# Fitting a minibinder to a TRM112-like protein

The site considered here, on the multifunctional methyltransferase subunit TRM112-like protein of Caenorhabditis elegans, mixes oily side chains with charged groups and exposed backbone. A binder must cover this uneven surface while paying for any polar group it takes out of water.

Target sequence: MKLFVHNFMSSRFLKNVTVGYPLNLVVKQFVEKDIEFDRDNTIVMLDRIQYEALIVAAAAVNQSDRIPREKPEKWDELTDEQLRVFHHLLMNIDVIDGELICPETKTVFPIRDGIPNMLKVDAEK

Starting binder, 66 residues: GMSPKQADRQMNVMVAILIVLGKGDEVIKIVKKNAKSAAKALEELYDLLDKMDGDFAKIIKIELNE

Predicted structure:
Amino acid sequence: MKLFVHNFMSSRFLKNVTVGYPLNLVVKQFVEKDIEFDRDNTIVMLDRIQYEALIVAAAAVNQSDRIPREKPEKWDELTDEQLRVFHHLLMNIDVIDGELICPETKTVFPIRDGIPNMLKVDAEK
Amino acid sequence: GMSPKQADRQMNVMVAILIVLGKGDEVIKIVKKNAKSAAKALEELYDLLDKMDGDFAKIIKIELNE
């Protein structure tokens, strides 16, 4: 699971969950990818994410000190050097083993072999 | 084609993204309509995201197919 994917994970589909976002993230193992930096693509992604969830994800990999506590006002005013840090966090950290956890119910969704399992065995059976 | 594991990875991520973007009902319809073809389901999910945000859809497709 690339770290940016956490930004789009929620447990709102669970019965009696009203918040369900951001999910807590526990990282047992991650690998670093080597995706080439693209300034425009990085800005497009940053415009679509919730910064609160990025802080949670960065903390889970012990890298929250590399980014500001508060969201930058304008992404296109940052330097390439500054944006490379966000690109690294979003695209080049891949969580292989870990857990996503509902902040409300503490329901655990495993990440195994880089795949988050948000699906429950459904009641249709 | 795509391996079952790659298809499962992309389906999980695309469904999650579109649900957070408020398209949960359309996602359910697409998945049910294409229950026998993950490739067709994924194509329709990417088309849905592309209609909403073409620049974002392009990046997501690249990042999930690496």

All structures and binding outcomes here are computational estimates, with no measurement behind them. Each candidate is made from the baseline, the best design so far, and its mutations are carried forward only where stated.

## The target's helical face and neighboring loops

Q: Binder F56, in helix 4, rests against target F8, M45 and R48. What does F56L do?

A: It is predicted to weaken binding. Leucine loses target M45 and the binder shifts, suggesting that the smaller side chain fills this space less well in this baseline.

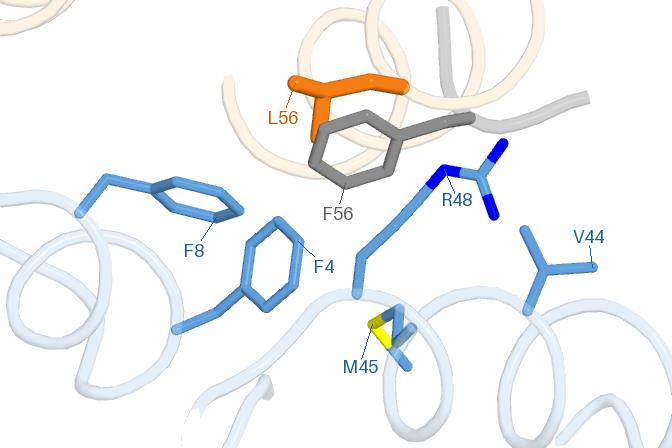
F56L is shown by target F8, M45 and R48, with the old side chain gray, the new one orange and target residues blue. Here and below, any dashes link polar atoms that lie close in one sampled model; only those that persist from model to model count as bonds in the text.

Q: Binder N12, in helix 1, only grazes target I115, P116 and L119. How does N12K fare?

A: Predicted binding is about the same. Lysine reaches target L119, but contacts gained and lost elsewhere may cancel.

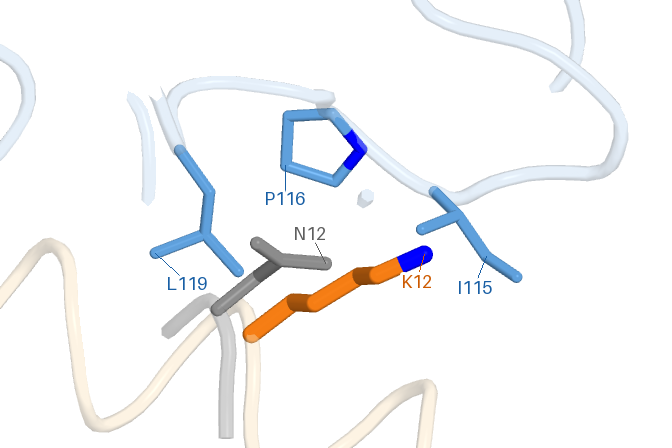
N12K is shown beside target I115, P116 and L119.

Q: What if F56E replaces the ring lying against target F8, M45 and R48?

A: The candidate comes out far behind in the prediction, and the binder cannot be placed reliably. Burying a charge on this largely oily patch is probably costly.

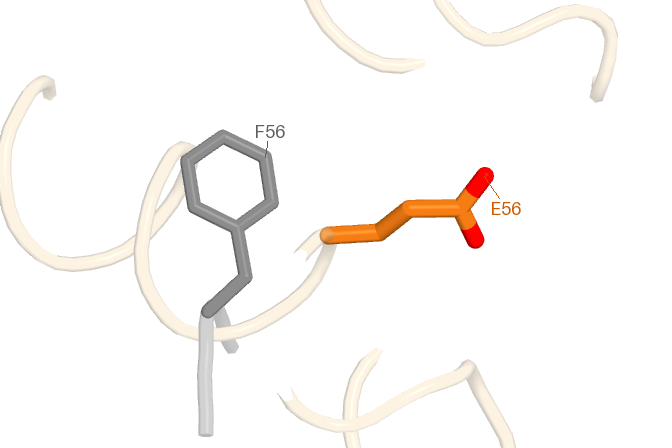
F56E is shown with the old binder overlaid on the new pose and no target residue close enough to draw.

Q: Binder V20, in helix 1, touches target F8. What follows from V20S?

A: It is predicted to strengthen binding greatly and becomes the baseline. The binder shifts, and serine meets target M9 and S10, hydrogen bonding to the latter's backbone. A smaller side chain may let helix 1 settle against this loop.

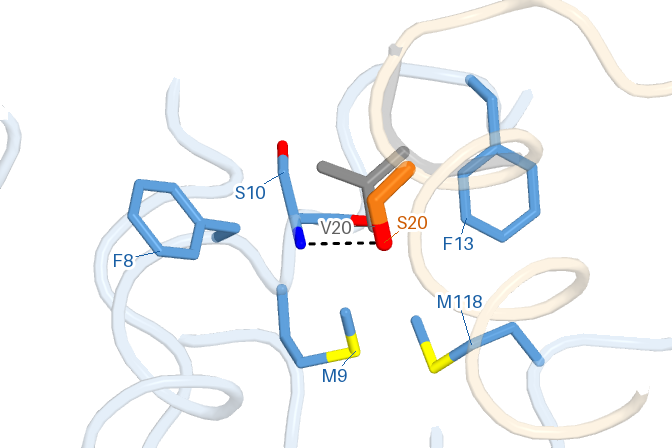
V20S is shown near target F8, M9 and S10, with the old binder overlaid on the new pose.

Q: Binder N12 now lies against target I115. What does N12K do here?

A: The candidate comes out ahead in the prediction, and K12 is kept. Lysine touches the same residue, so contacts do not explain the gain. A mutation's value can apparently depend on the pose it enters.

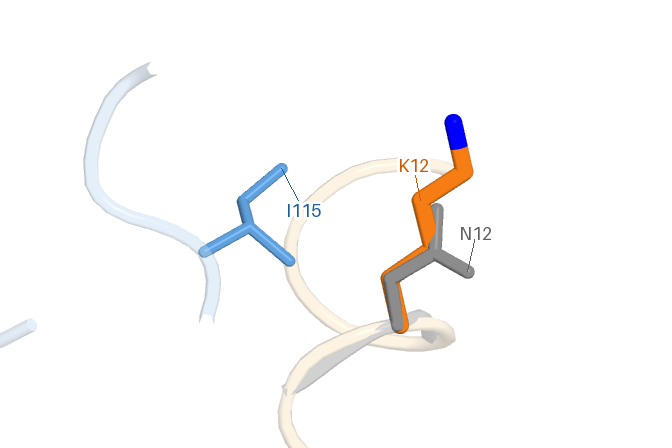
N12K is shown next to target I115.

## The binder's tail and the middle of helix 1

Q: E66, the binder's terminal residue, contacts target I35. How does E66N compare?

A: It is predicted to boost binding slightly and joins the baseline. Asparagine adds target M91, while binder E63 regains a salt bridge to target K2. Either could contribute.

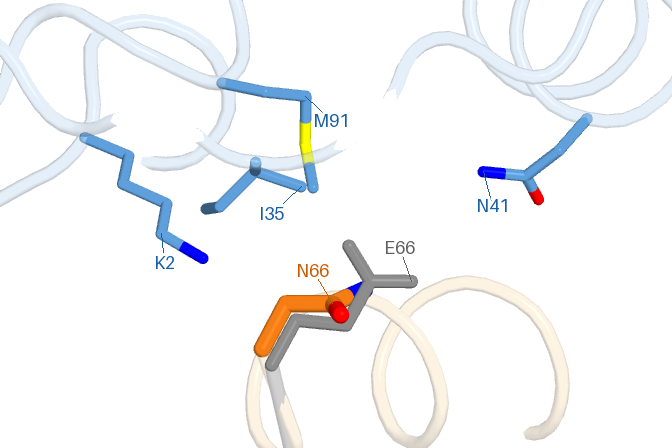
E66N is shown with target K2, I35, N41 and M91.

Q: Binder V13 touches target V5, and binder N66 touches target I35 and M91. What about V13W+N66W?

A: This pair is predicted to bind far more weakly. Binder W13 spreads across target M1, V5 and G114 through P116, while binder W66 finds no stable partner. Binder K12 and A16 lose contacts, suggesting crowding, though neither mutation is isolated.

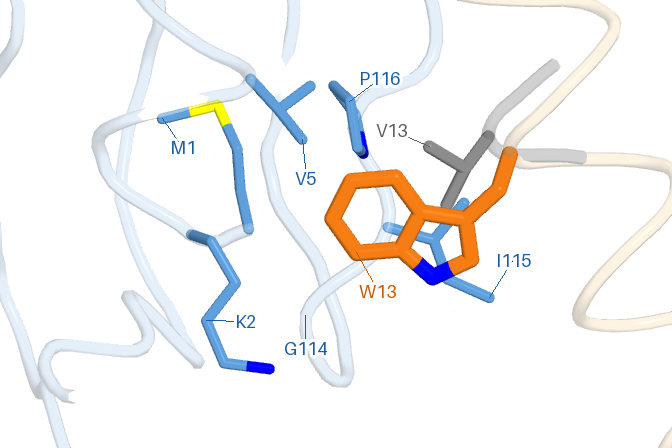
V13W is shown among target M1, V5, G114, I115 and P116.

Q: Binder I19 meets target F13, M118 and L119, while I62 in binder helix 4 brushes target N41. What does I19V+I62F do?

A: The prediction hardly moves. Valine keeps the same partners, and phenylalanine lies against target N41 and M91. Added contact need not bring added benefit.

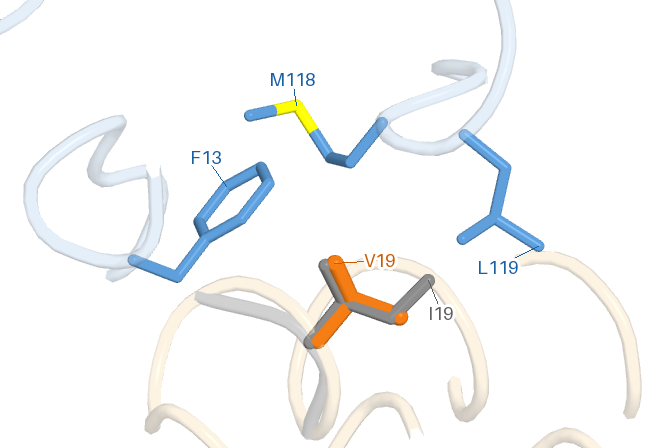
I19V is shown against target F13, M118 and L119.

## Helix 4 and the charged rim

Q: Binder I59 sits against target F4, V44 and R48. How does I59R fare?

A: It is predicted to diminish binding. Arginine hydrogen bonds to target N41 and touches V44 and M45, but leaves F4 and R48. The polar bond probably cannot repay the lost hydrophobic fit.

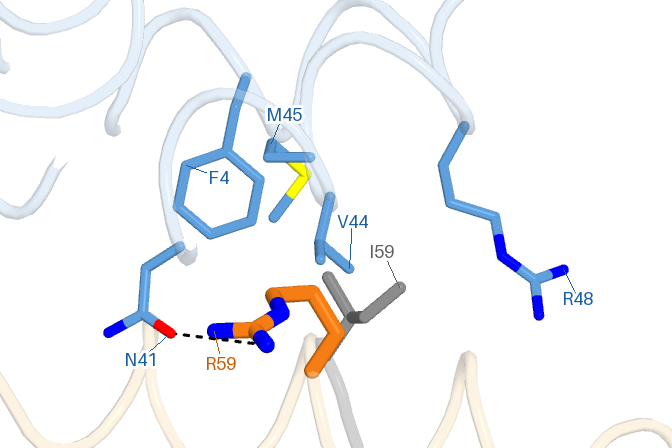
I59R is shown with target F4, N41, V44, M45 and R48.

Q: Binder K12 touches target I115, and binder I59 touches target F4, V44 and R48. What follows from K12V+I59E?

A: The candidate comes out behind in the prediction. The pose changes, valine moves to target P116, and glutamate bonds to target N41 while losing F4 and R48. This echoes I59R, but either mutation could be responsible.

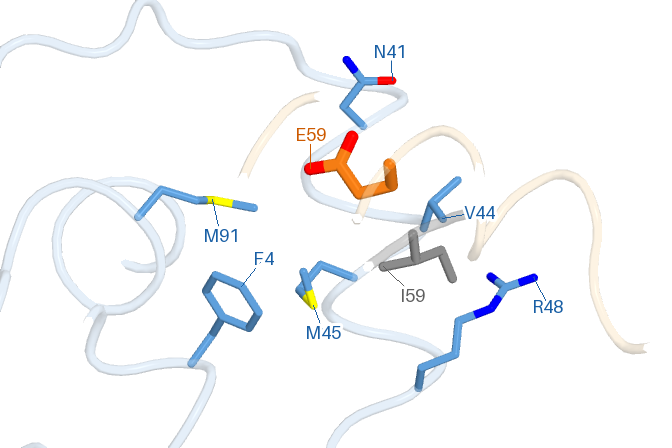
I59E is shown near target F4, N41, V44 and R48.

Q: R9 in binder helix 1 pairs with the charge and backbone of target D113 and touches I115. Binder loop residue D53 forms a salt bridge with target R48. What does R9F+D53Q do?

A: It is predicted to weaken binding sharply, leaving no dependable pose. Removing both charges may release anchors at opposite edges of the site, though their separate roles are unknown.

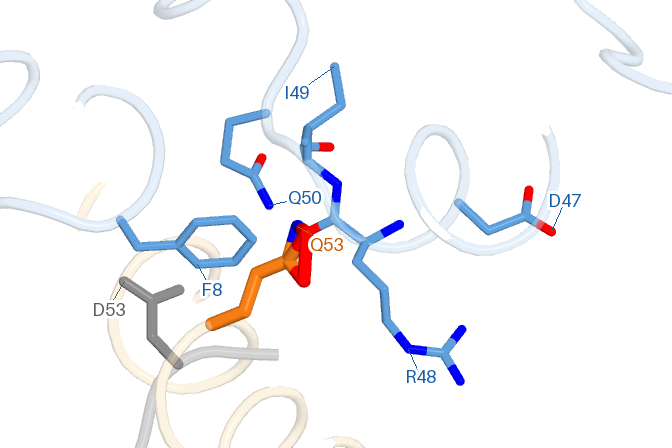
D53Q is shown near target D47, R48 and Q50, with the old binder overlaid on the new pose.

Q: Binder F56 now touches target F8 and R48. Binder E63 meets target F4 and M91, and holds K2 through a salt bridge and a backbone hydrogen bond. How does F56L+E63V compare?

A: It comes out slightly ahead in the prediction, and both mutations are kept. Leucine retains target F8, while valine touches target K2, F4 and M91 without the polar bonds. A nonpolar residue may suit those last two neighbors better.

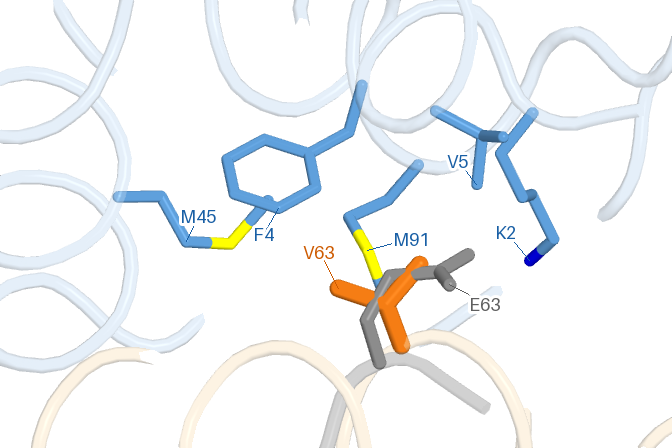
E63V is shown beside target K2, F4 and M91.

## An outlying loop and the far end of helix 1

Q: Binder A35 lies in a loop with no lasting target contact. What does A35D do?

A: Predicted binding is essentially unchanged. Aspartate also stays clear of the target, which probably explains the tolerance.

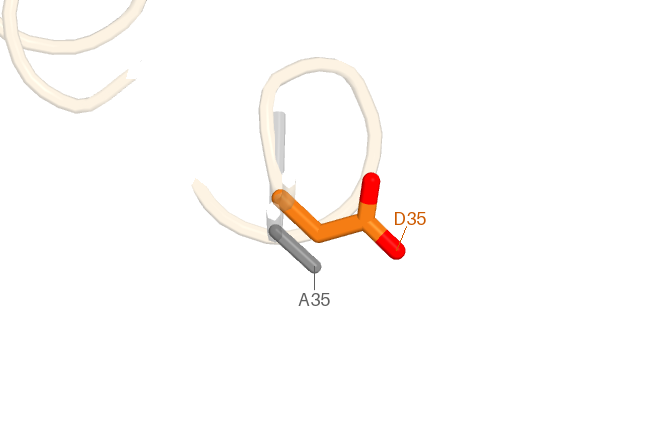
A35D is shown with no target residue close enough to draw.

Q: Binder I19 contacts target F13, M118 and L119, and binder S20 touches target M9 and bonds to the S10 backbone. What about I19V+S20A?

A: The candidate comes out level in the prediction. Both positions keep their neighbors, although alanine cannot make the hydrogen bond. Small size may therefore matter more than the hydroxyl.

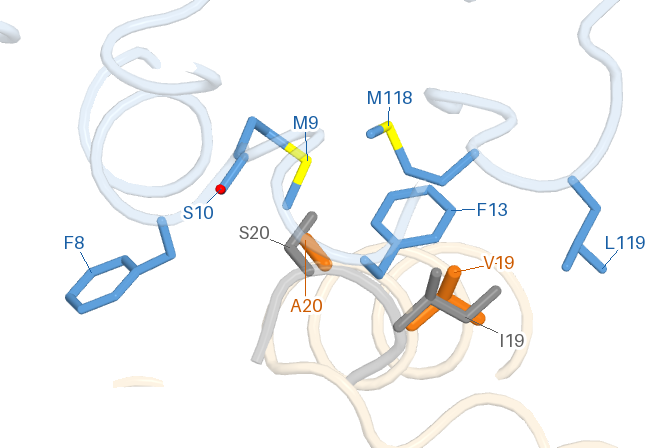
I19V+S20A is shown with target M9, S10, F13, M118 and L119.

Q: How does S20T fare in place of that serine beside target M9 and S10?

A: It is predicted to bind more weakly. Threonine bonds to the backbone of target F8 instead, and touches M9, F13 and M118. Like the original valine, it branches near the backbone and may fit awkwardly.

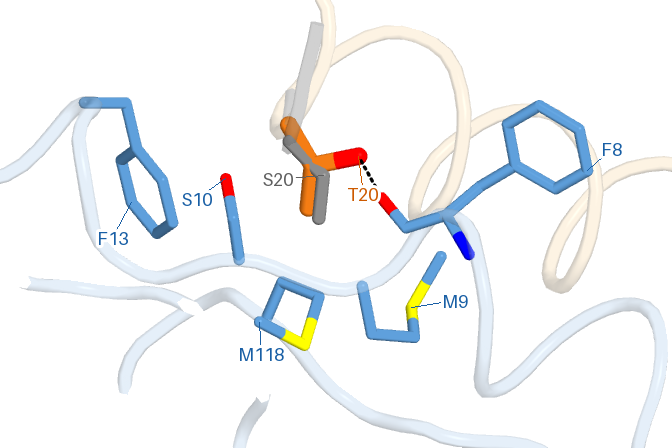
S20T is shown among target F8, M9, S10, F13 and M118.

Q: Binder S20 adjoins target M9 and S10, while binder N66 touches target I35 and shares a backbone hydrogen bond with target K2. What does S20M+N66Y do?

A: It is predicted to diminish binding greatly. Methionine reaches target F8, S10 and Y21, and tyrosine keeps target I35 while its backbone bond moves to K33. Bulk at binder position 20 is a plausible cause, but is not isolated.

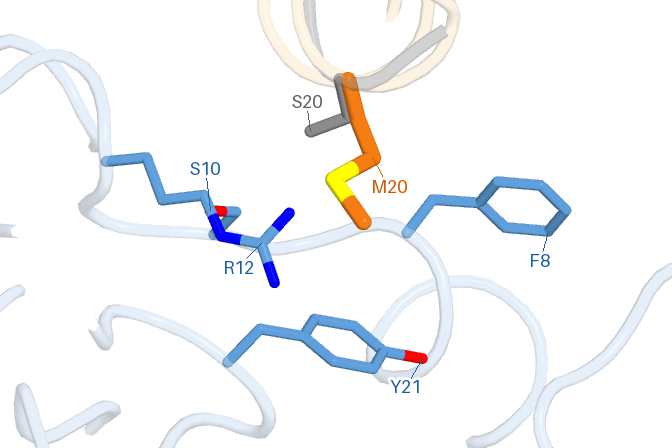
S20M is shown near target F8, S10, R12 and Y21, with the old binder overlaid on the new pose.

Q: What if I19A shortens the side chain spanning target F13, M118 and L119?

A: The candidate comes out slightly behind in the prediction. Alanine keeps only target L119, so lost hydrophobic coverage is the likely cost.

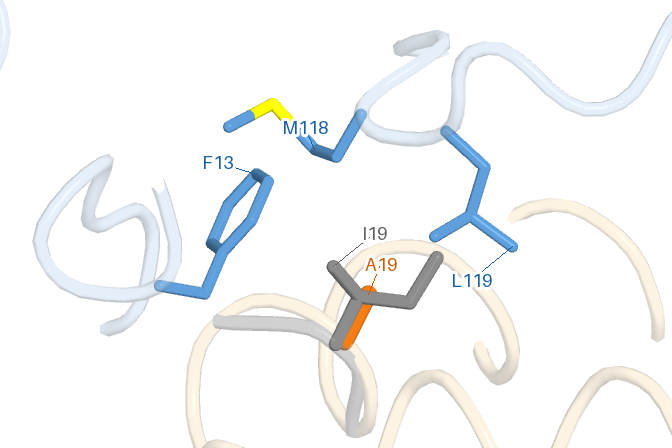
I19A is shown facing target F13, M118 and L119.

## The patch around target F8

Q: Binder L56 rests on target F8. How does L56Y compare?

A: It is predicted to weaken binding. Tyrosine keeps target F8 and adds R48, hydrogen bonding to its backbone, while binder I59 loses that arginine. The bond may not repay taking the hydroxyl out of water.

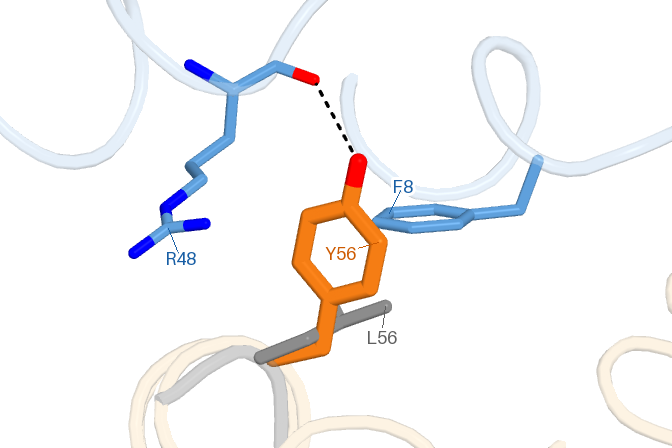
L56Y is shown with target F8 and R48.

Q: What does L56F do at that same contact with target F8?

A: Predicted binding stays about level. Phenylalanine touches target F4 and F8. Since either residue serves here, the slight gain from F56L+E63V probably comes from E63V.

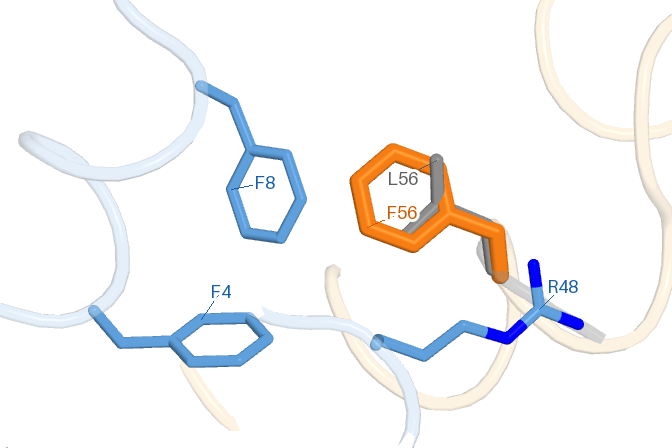
L56F is shown beside target F4, F8 and R48.

## The whole interface

The best design carries N12K+V20S+F56L+E63V+E66N. It is predicted to bind far more tightly than the start, with a confidently modelled interface.

Final binder: GMSPKQADRQMKVMVAILISLGKGDEVIKIVKKNAKSAAKALEELYDLLDKMDGDLAKIIKIVLNN

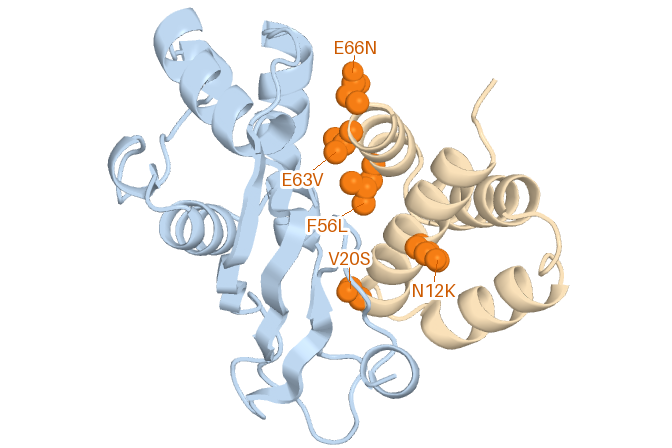
The final complex is shown with the target pale blue, the binder pale orange and side chains that differ from the start as orange spheres.

Along binder helix 1, the predictions favor a small, unbranched residue at position 20, against target M9 and S10, and isoleucine or valine at 19, over target F13, M118 and L119. Binder V13, A16 and I17 continue this nonpolar strip, and lysine is favored at 12 once S20 is present.

Along helix 4, they favor hydrophobic residues over target F4, F8, V44 and M91: leucine or phenylalanine at 56 in the final setting, isoleucine at 59 beside the unchanged I60, and probably valine at 63. At the rim, they favor keeping binder R9 and D53 opposite target D113 and R48, with a slight preference for asparagine over glutamate at binder position 66.

The predictions argue against charge at binder positions 56 and 59, tyrosine at 56, branching or bulk at 20, and paired tryptophans at 13 and 66. An extra hydrogen bond appears to count for less here than a side chain of suitable size and polarity.